# Editing a nanobody against a Weissella universal stress protein

The target is a universal stress protein from Weissella.

Target sequence: MYKHILVPVDGSDISKHIFDQAVEIGQYLNIDKMTLLYVYEEHVISTPDHGVIYDVNRRDLSMESAKKKLEELKATTKADFTIETVVVEGDPRSLIGEKYPEDEGVDLIVMGATGKGNLERLLLGSVAQHVAKHAEVDTFLVR

Starting nanobody, numbered sequentially along its chain: DVQLQASGGGSVQAGGSLRLSCVASQNIFSGSISGWYRQVPGSQRERVALILLELTDYAGSVEGRFTISRDNAKNSIYLQMNNLKPEDSAVYYCRASGGSDYWGQGTQVTVSS

Every structure and binding outcome here comes from computation rather than measurement.

## Trial 1: L53Y

Binder L53, in the CDR2 loop, rests against E24 and Y28 on a target helix. With L53Y, the binder is predicted to hold the target far less avidly, so the starting design remains the parent sequence, the one that receives the next edit.

The variant has no reliably modelled position on the target. One possibility is that tyrosine's long, rigid ring cannot lie against the helix as leucine does.

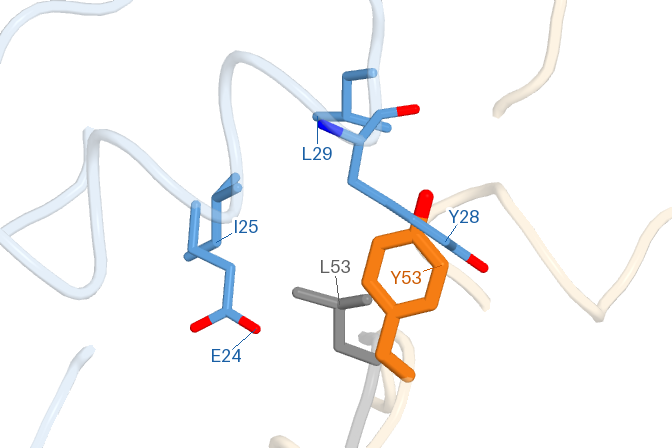
L53Y is laid onto the parent's pose near target E24, I25, Y28 and L29, with the old side chain gray, the new one orange and target residues blue. These views use one predicted model apiece and draw its polar contacts as dashes; some don't hold up in repeat predictions, and the text doesn't count them.

## Trial 2: D57A

Binder D57, in CDR2, touches target strand residues F140 and L141 and hydrogen-bonds to the L141 backbone. The predicted affinity conferred by D57A exceeds that of the parent sequence, and the edit is carried forward.

A57 touches only target F140, but contacts shift elsewhere. Binder I33 gains target F140, binder L50 meets target D138, and binder framework residue R47 forms a salt bridge with D138. Meanwhile binder L55 leaves target Q21 and I25, and binder E63 loses its salt bridge to target R143. A small, uncharged side chain may let the binder settle around F140 and the acidic D138, outweighing those losses.

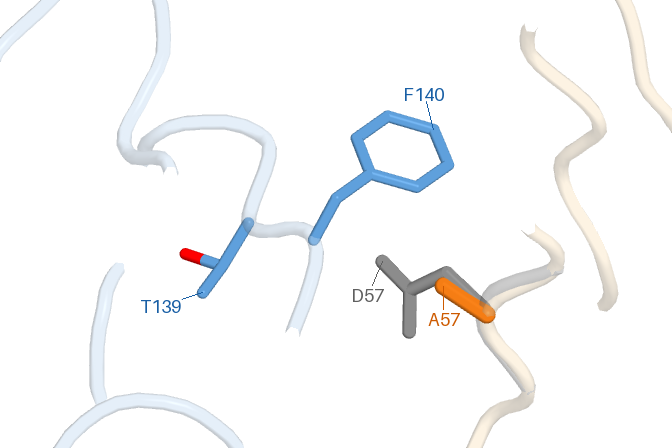
D57A is shown with target T139 and F140, the old binder laid onto the new pose.

## Trial 3: L55I

Binder L55, in CDR2, now leans on target F140 alone. The prediction classes L55I as strongly affinity-reducing, and the parent sequence stands.

No trustworthy complex emerges. Isoleucine matches leucine in size but branches closer to the backbone, so the likely problem is shape, either against F140 or within the loop.

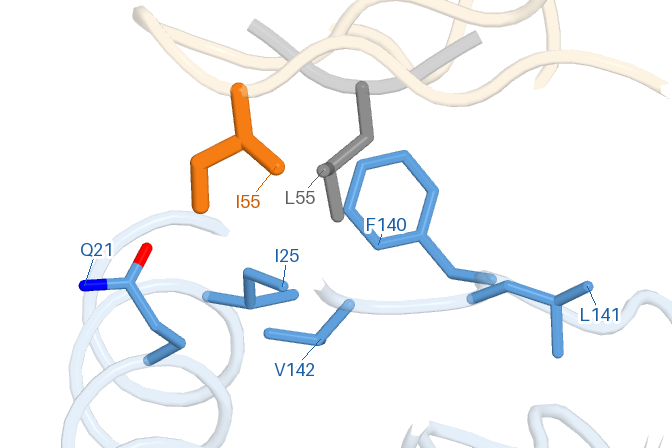
L55I is shown with target Q21, I25, F140, L141 and V142.

## Trial 4: G31E

Binder G31, in CDR1, hydrogen-bonds through its backbone to target Y28. As for G31E, predicted binding suffers greatly, and the edit is dropped.

E31 keeps that bond, and the backbone of binder S30 gains one to Y28, so the contacts do not explain the loss. The loop may depend on glycine's conformational freedom.

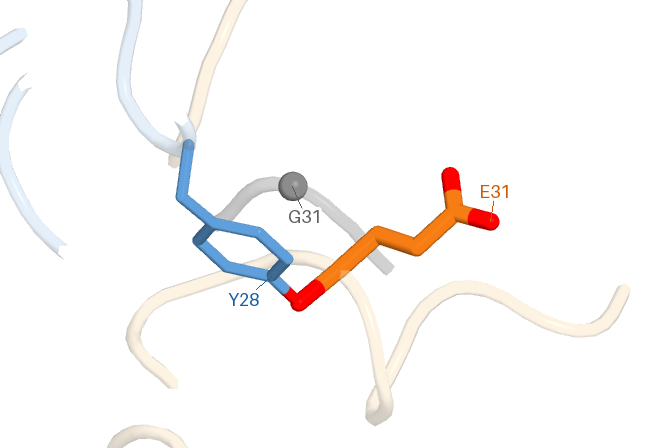
G31E is shown with target Y28.

## Trial 5: S97F

Binder S97, in CDR3, only grazes target M1 and Y2 in the current parent. Under S97F, computed affinity moves sharply downward, and serine stays.

The model cannot place this variant with confidence. A bulky ring with no hydrogen-bonding group may fit poorly beside the target's N-terminus.

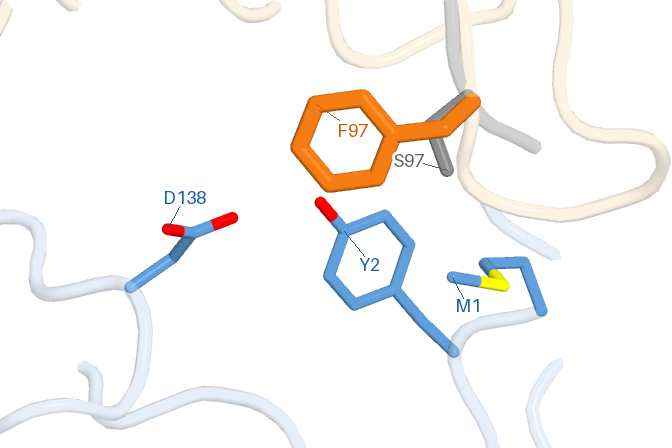
S97F is laid onto the parent's pose near target M1, Y2 and D138.

## Trial 6: I33T

Binder I33, in CDR1, nestles among target Y2, L29, L108 and F140. The I33T change greatly decreases the binder's predicted affinity and is not kept.

The new contacts are uncertain. Threonine retains isoleucine's branching but is shorter and carries a hydroxyl, so it probably underfills this hydrophobic patch while bringing a polar group into it.

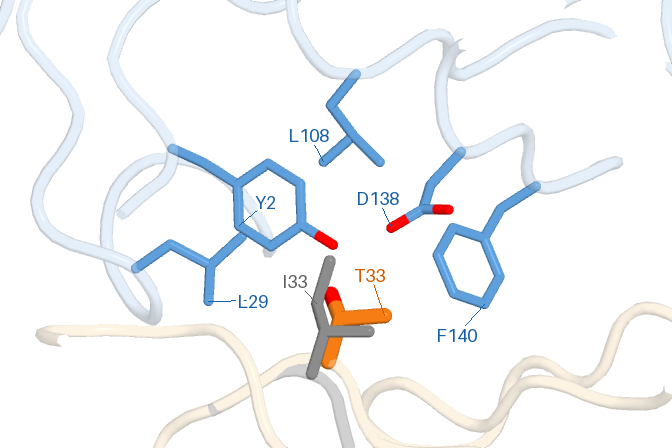
I33T is shown with target Y2, L29, L108, D138 and F140.

## Trial 7: L53H

In the current parent, binder L53 lies along target E24, I25 and Y28. With L53H, the binder is expected to bind much less avidly, and the parent sequence is unchanged.

No dependable binding arrangement is found. Histidine, like tyrosine, has a flat ring with polar character, which may match this helix less well than leucine's branched hydrocarbon.

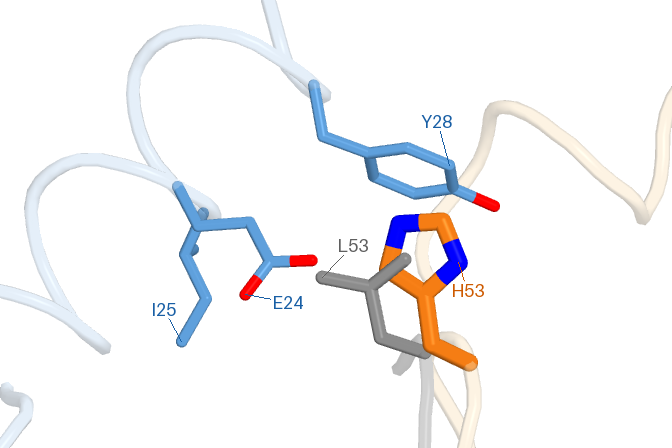
L53H is laid onto the parent's pose near target E24, I25 and Y28.

## Trial 8: L52F

Binder L52, in CDR2, sits between the target's helical I25, Y28 and L29 and its strand residue F140. The modelled affinity with L52F trails far behind that of the parent sequence, so leucine remains.

The variant's placement is unresolved. Phenylalanine is also hydrophobic, which suggests that its larger, flatter shape does not fit between helix and strand.

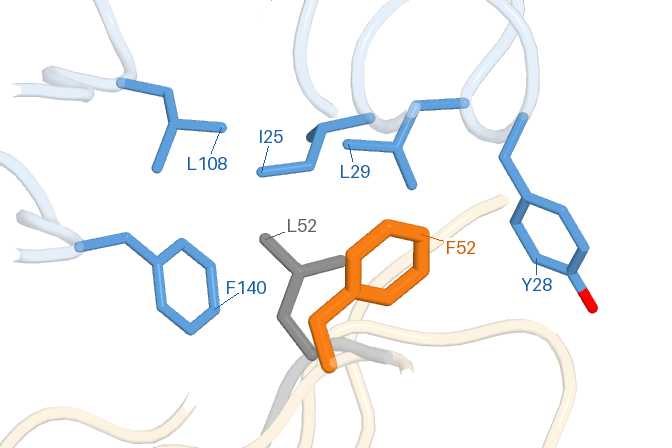
L52F is shown with target I25, Y28, L29, L108 and F140.

## Trial 9: A57L

Binder A57 sets its methyl group against target F140. A57L is computed to be strongly affinity-reducing, and alanine is retained.

L57 still touches F140 and also reaches target D138, so additional contact is no guarantee of improvement. Leucine may crowd the strand or shield D138's charge from water. Alanine outperforms both aspartate and leucine, suggesting that small size matters here.

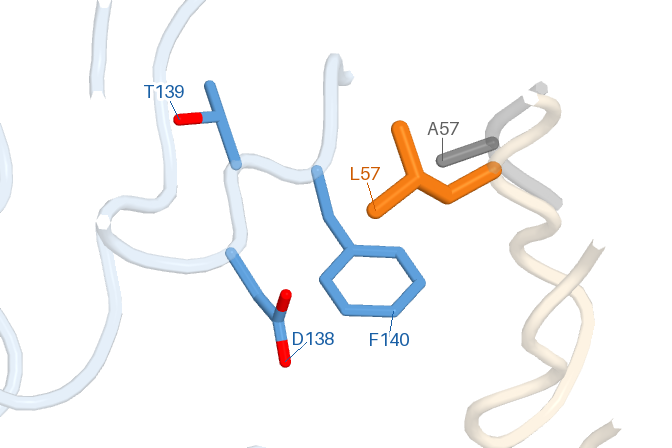
A57L is shown with target D138, T139 and F140.

## Trial 10: L53Y

Tyrosine again replaces binder L53, now in the parent carrying D57A, where the leucine contacts target E24, I25 and Y28. In the case of L53Y, predicted binding suffers heavily, and the edit is discarded.

Again the complex cannot be modelled reliably. The result holds with either aspartate or alanine at binder position 57, pointing to a mismatch at position 53 itself.

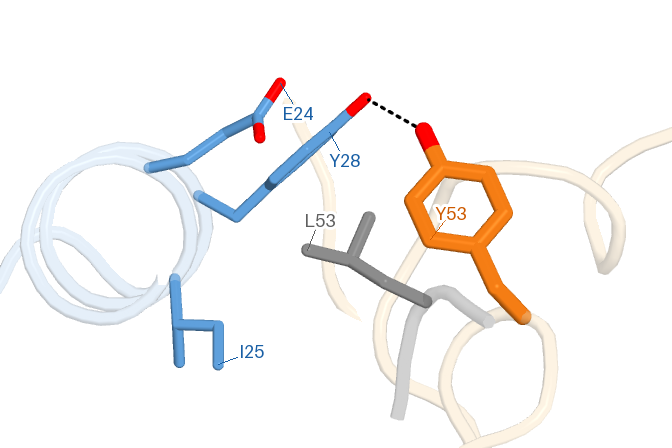
L53Y is shown with target E24, I25 and Y28.

## Trial 11: G98F

Binder G98, in CDR3, makes only glancing contact with target M1. Under G98F, predicted affinity falls steeply, and the parent sequence stands.

F98 finds no consistent partner on the target. Elsewhere, binder S30, Y37 and R47 gain hydrogen bonds to target Y28, D138 and the V137 backbone, respectively. However, binder G31 loses its bond to Y28, and binder L53 parts from target E24 and I25. The ring may shift the binder, trading useful helix packing for polar contacts that do not compensate.

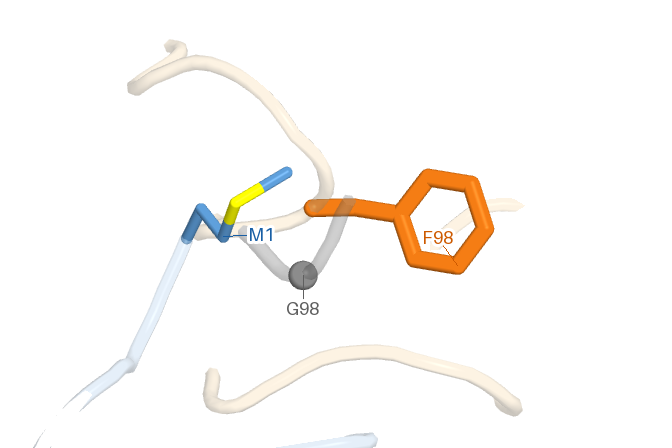
G98F is shown with target M1.

## Trial 12: F29A

Binder F29, in CDR1, just brushes target Y28. The F29A change markedly decreases computed affinity, so phenylalanine stays.

The variant has no well-defined placement, and so slight a contact hardly explains the loss. The ring may instead support CDR1 from within the nanobody.

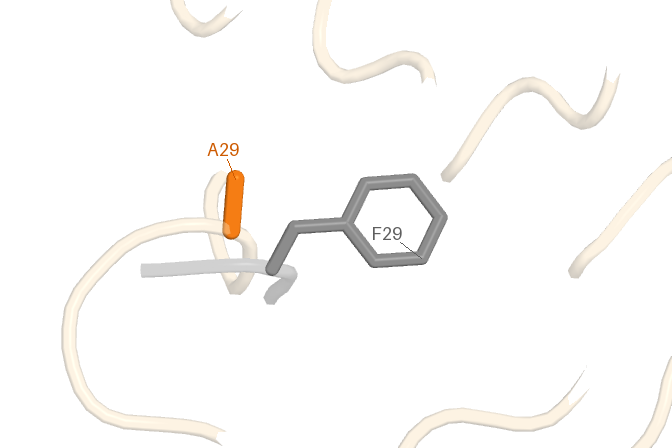
F29A is laid onto the parent's pose, with no target residue close enough to be drawn.

## Trial 13: L52D

Binder L52 spans the largely nonpolar surface of target I25, Y28, L29 and F140. With L52D, the binder is predicted to bind far less avidly, and the edit is set aside.

No reliable contacts can be assigned. Burying aspartate here would probably strip water from its charge without supplying a partner. Together with L52F, this suggests that the site selects for both hydrophobicity and shape.

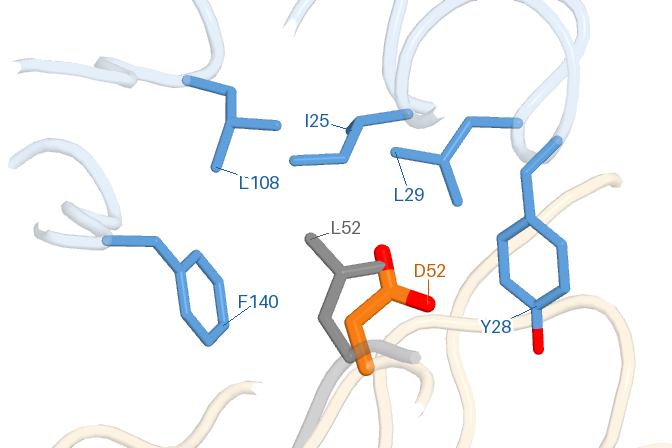
L52D is laid onto the parent's pose near target I25, Y28, L29, L108 and F140.

## Trial 14: L53T

Binder L53 covers E24, I25 and Y28 on the target helix. The affinity expected from L53T falls well short of the parent's, and leucine is kept.

The binding geometry is again uncertain. Threonine may be too short and polar to cover this surface. Since a smaller residue fares poorly just as the rings do, bulk alone cannot account for the preference for leucine.

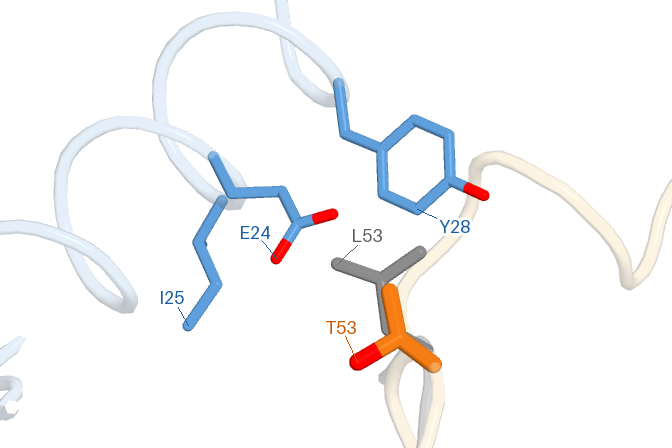
L53T is shown with target E24, I25 and Y28.

## Trial 15: S32W

Binder S32, in CDR1, lightly touches target Y28 and L29. The prediction puts S32W among the strongly affinity-reducing edits, leaving the parent sequence as it is.

The model settles on no convincing complex. Light contact need not mean spare room, and tryptophan may collide with the helix or disturb the neighbouring binder residues G31 and I33.

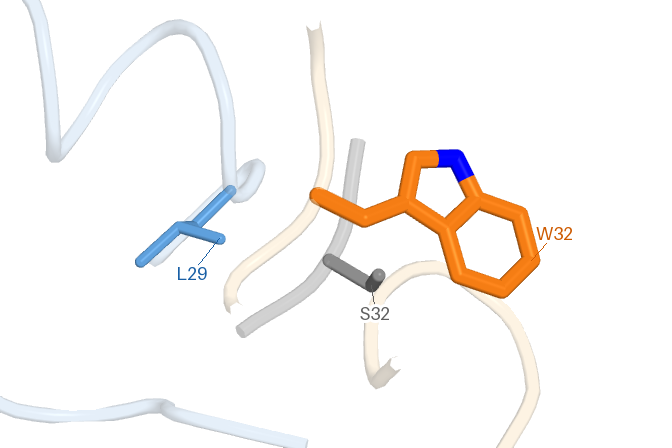
S32W is shown with target L29.

## Trial 16: S97N

Binder S97 lies just within reach of target M1 and Y2. As for S97N, predicted binding improves, and the edit joins D57A in the parent sequence.

N97 hydrogen-bonds to the backbone of target M1 and rests against Y2. Asparagine's amide reaches farther than serine's hydroxyl, probably bridging the gap without the bulk of phenylalanine.

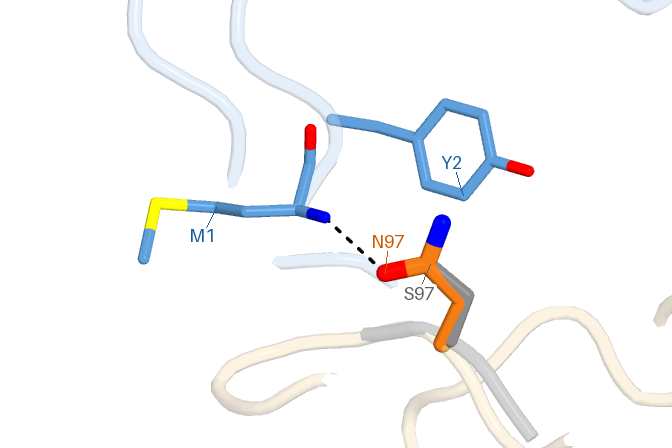
S97N is shown with target M1 and Y2.

## Trial 17: G99P

Binder G99, in CDR3, scarcely contacts target M1. Under G99P, modelled affinity moves upward, and the edit is carried forward.

P99 is just as marginal a neighbour of M1, so direct contact does not explain the gain. Proline restricts the backbone and may hold CDR3 in a shape suited to binding.

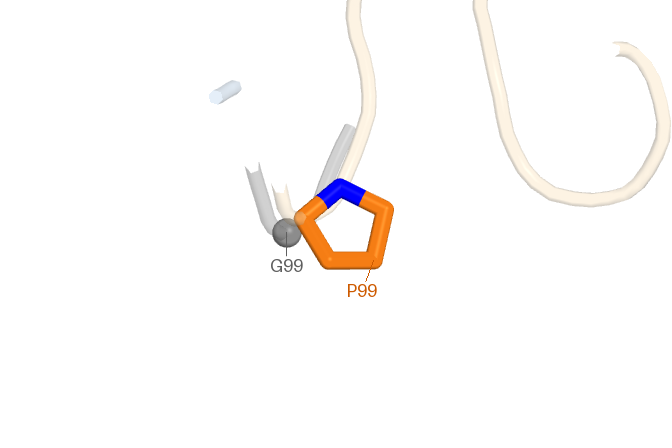
G99P is shown with no target residue close enough to be drawn.

## What this target wants from a binder

The best design combines D57A, S97N and G99P. It is predicted to bind far better than the starting nanobody, and its interface is modelled with confidence.

Final sequence: DVQLQASGGGSVQAGGSLRLSCVASQNIFSGSISGWYRQVPGSQRERVALILLELTAYAGSVEGRFTISRDNAKNSIYLQMNNLKPEDSAVYYCRANGPSDYWGQGTQVTVSS

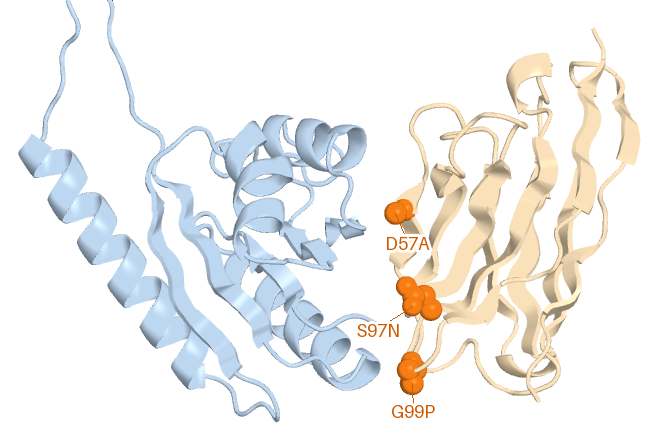
The whole final complex is shown with the target pale blue, the binder pale orange and the side chains changed by D57A, S97N and G99P as orange spheres.

The predictions favor closely fitted aliphatic side chains over the target surface formed by I25, Y28, L29, L108 and F140. Binder I33, L52, L53 and L55 carry this interface, and every replacement tried at these positions, whether aromatic, polar, charged or just differently branched, greatly lowers predicted affinity. Binder L50 also covers F140 but is untested. At binder position 57, small alanine is favored over aspartate and leucine.

Polar contacts surround this core. In the final model, the backbones of binder F29 and G31 hydrogen-bond to target Y28. Binder R47, also untested, pairs with target D138 and bonds to the backbones of A135 and E136. At binder position 97, the predictions favor asparagine, which bonds to target Y2 and the M1 backbone, with proline nearby at 99, perhaps to steady the loop.

The predictions disfavor large aromatic rings at binder positions 32, 97 and 98, glutamate at 31, and trimming F29 to alanine. Overall, they favor preserving the hydrophobic core and making modest adjustments around its edge.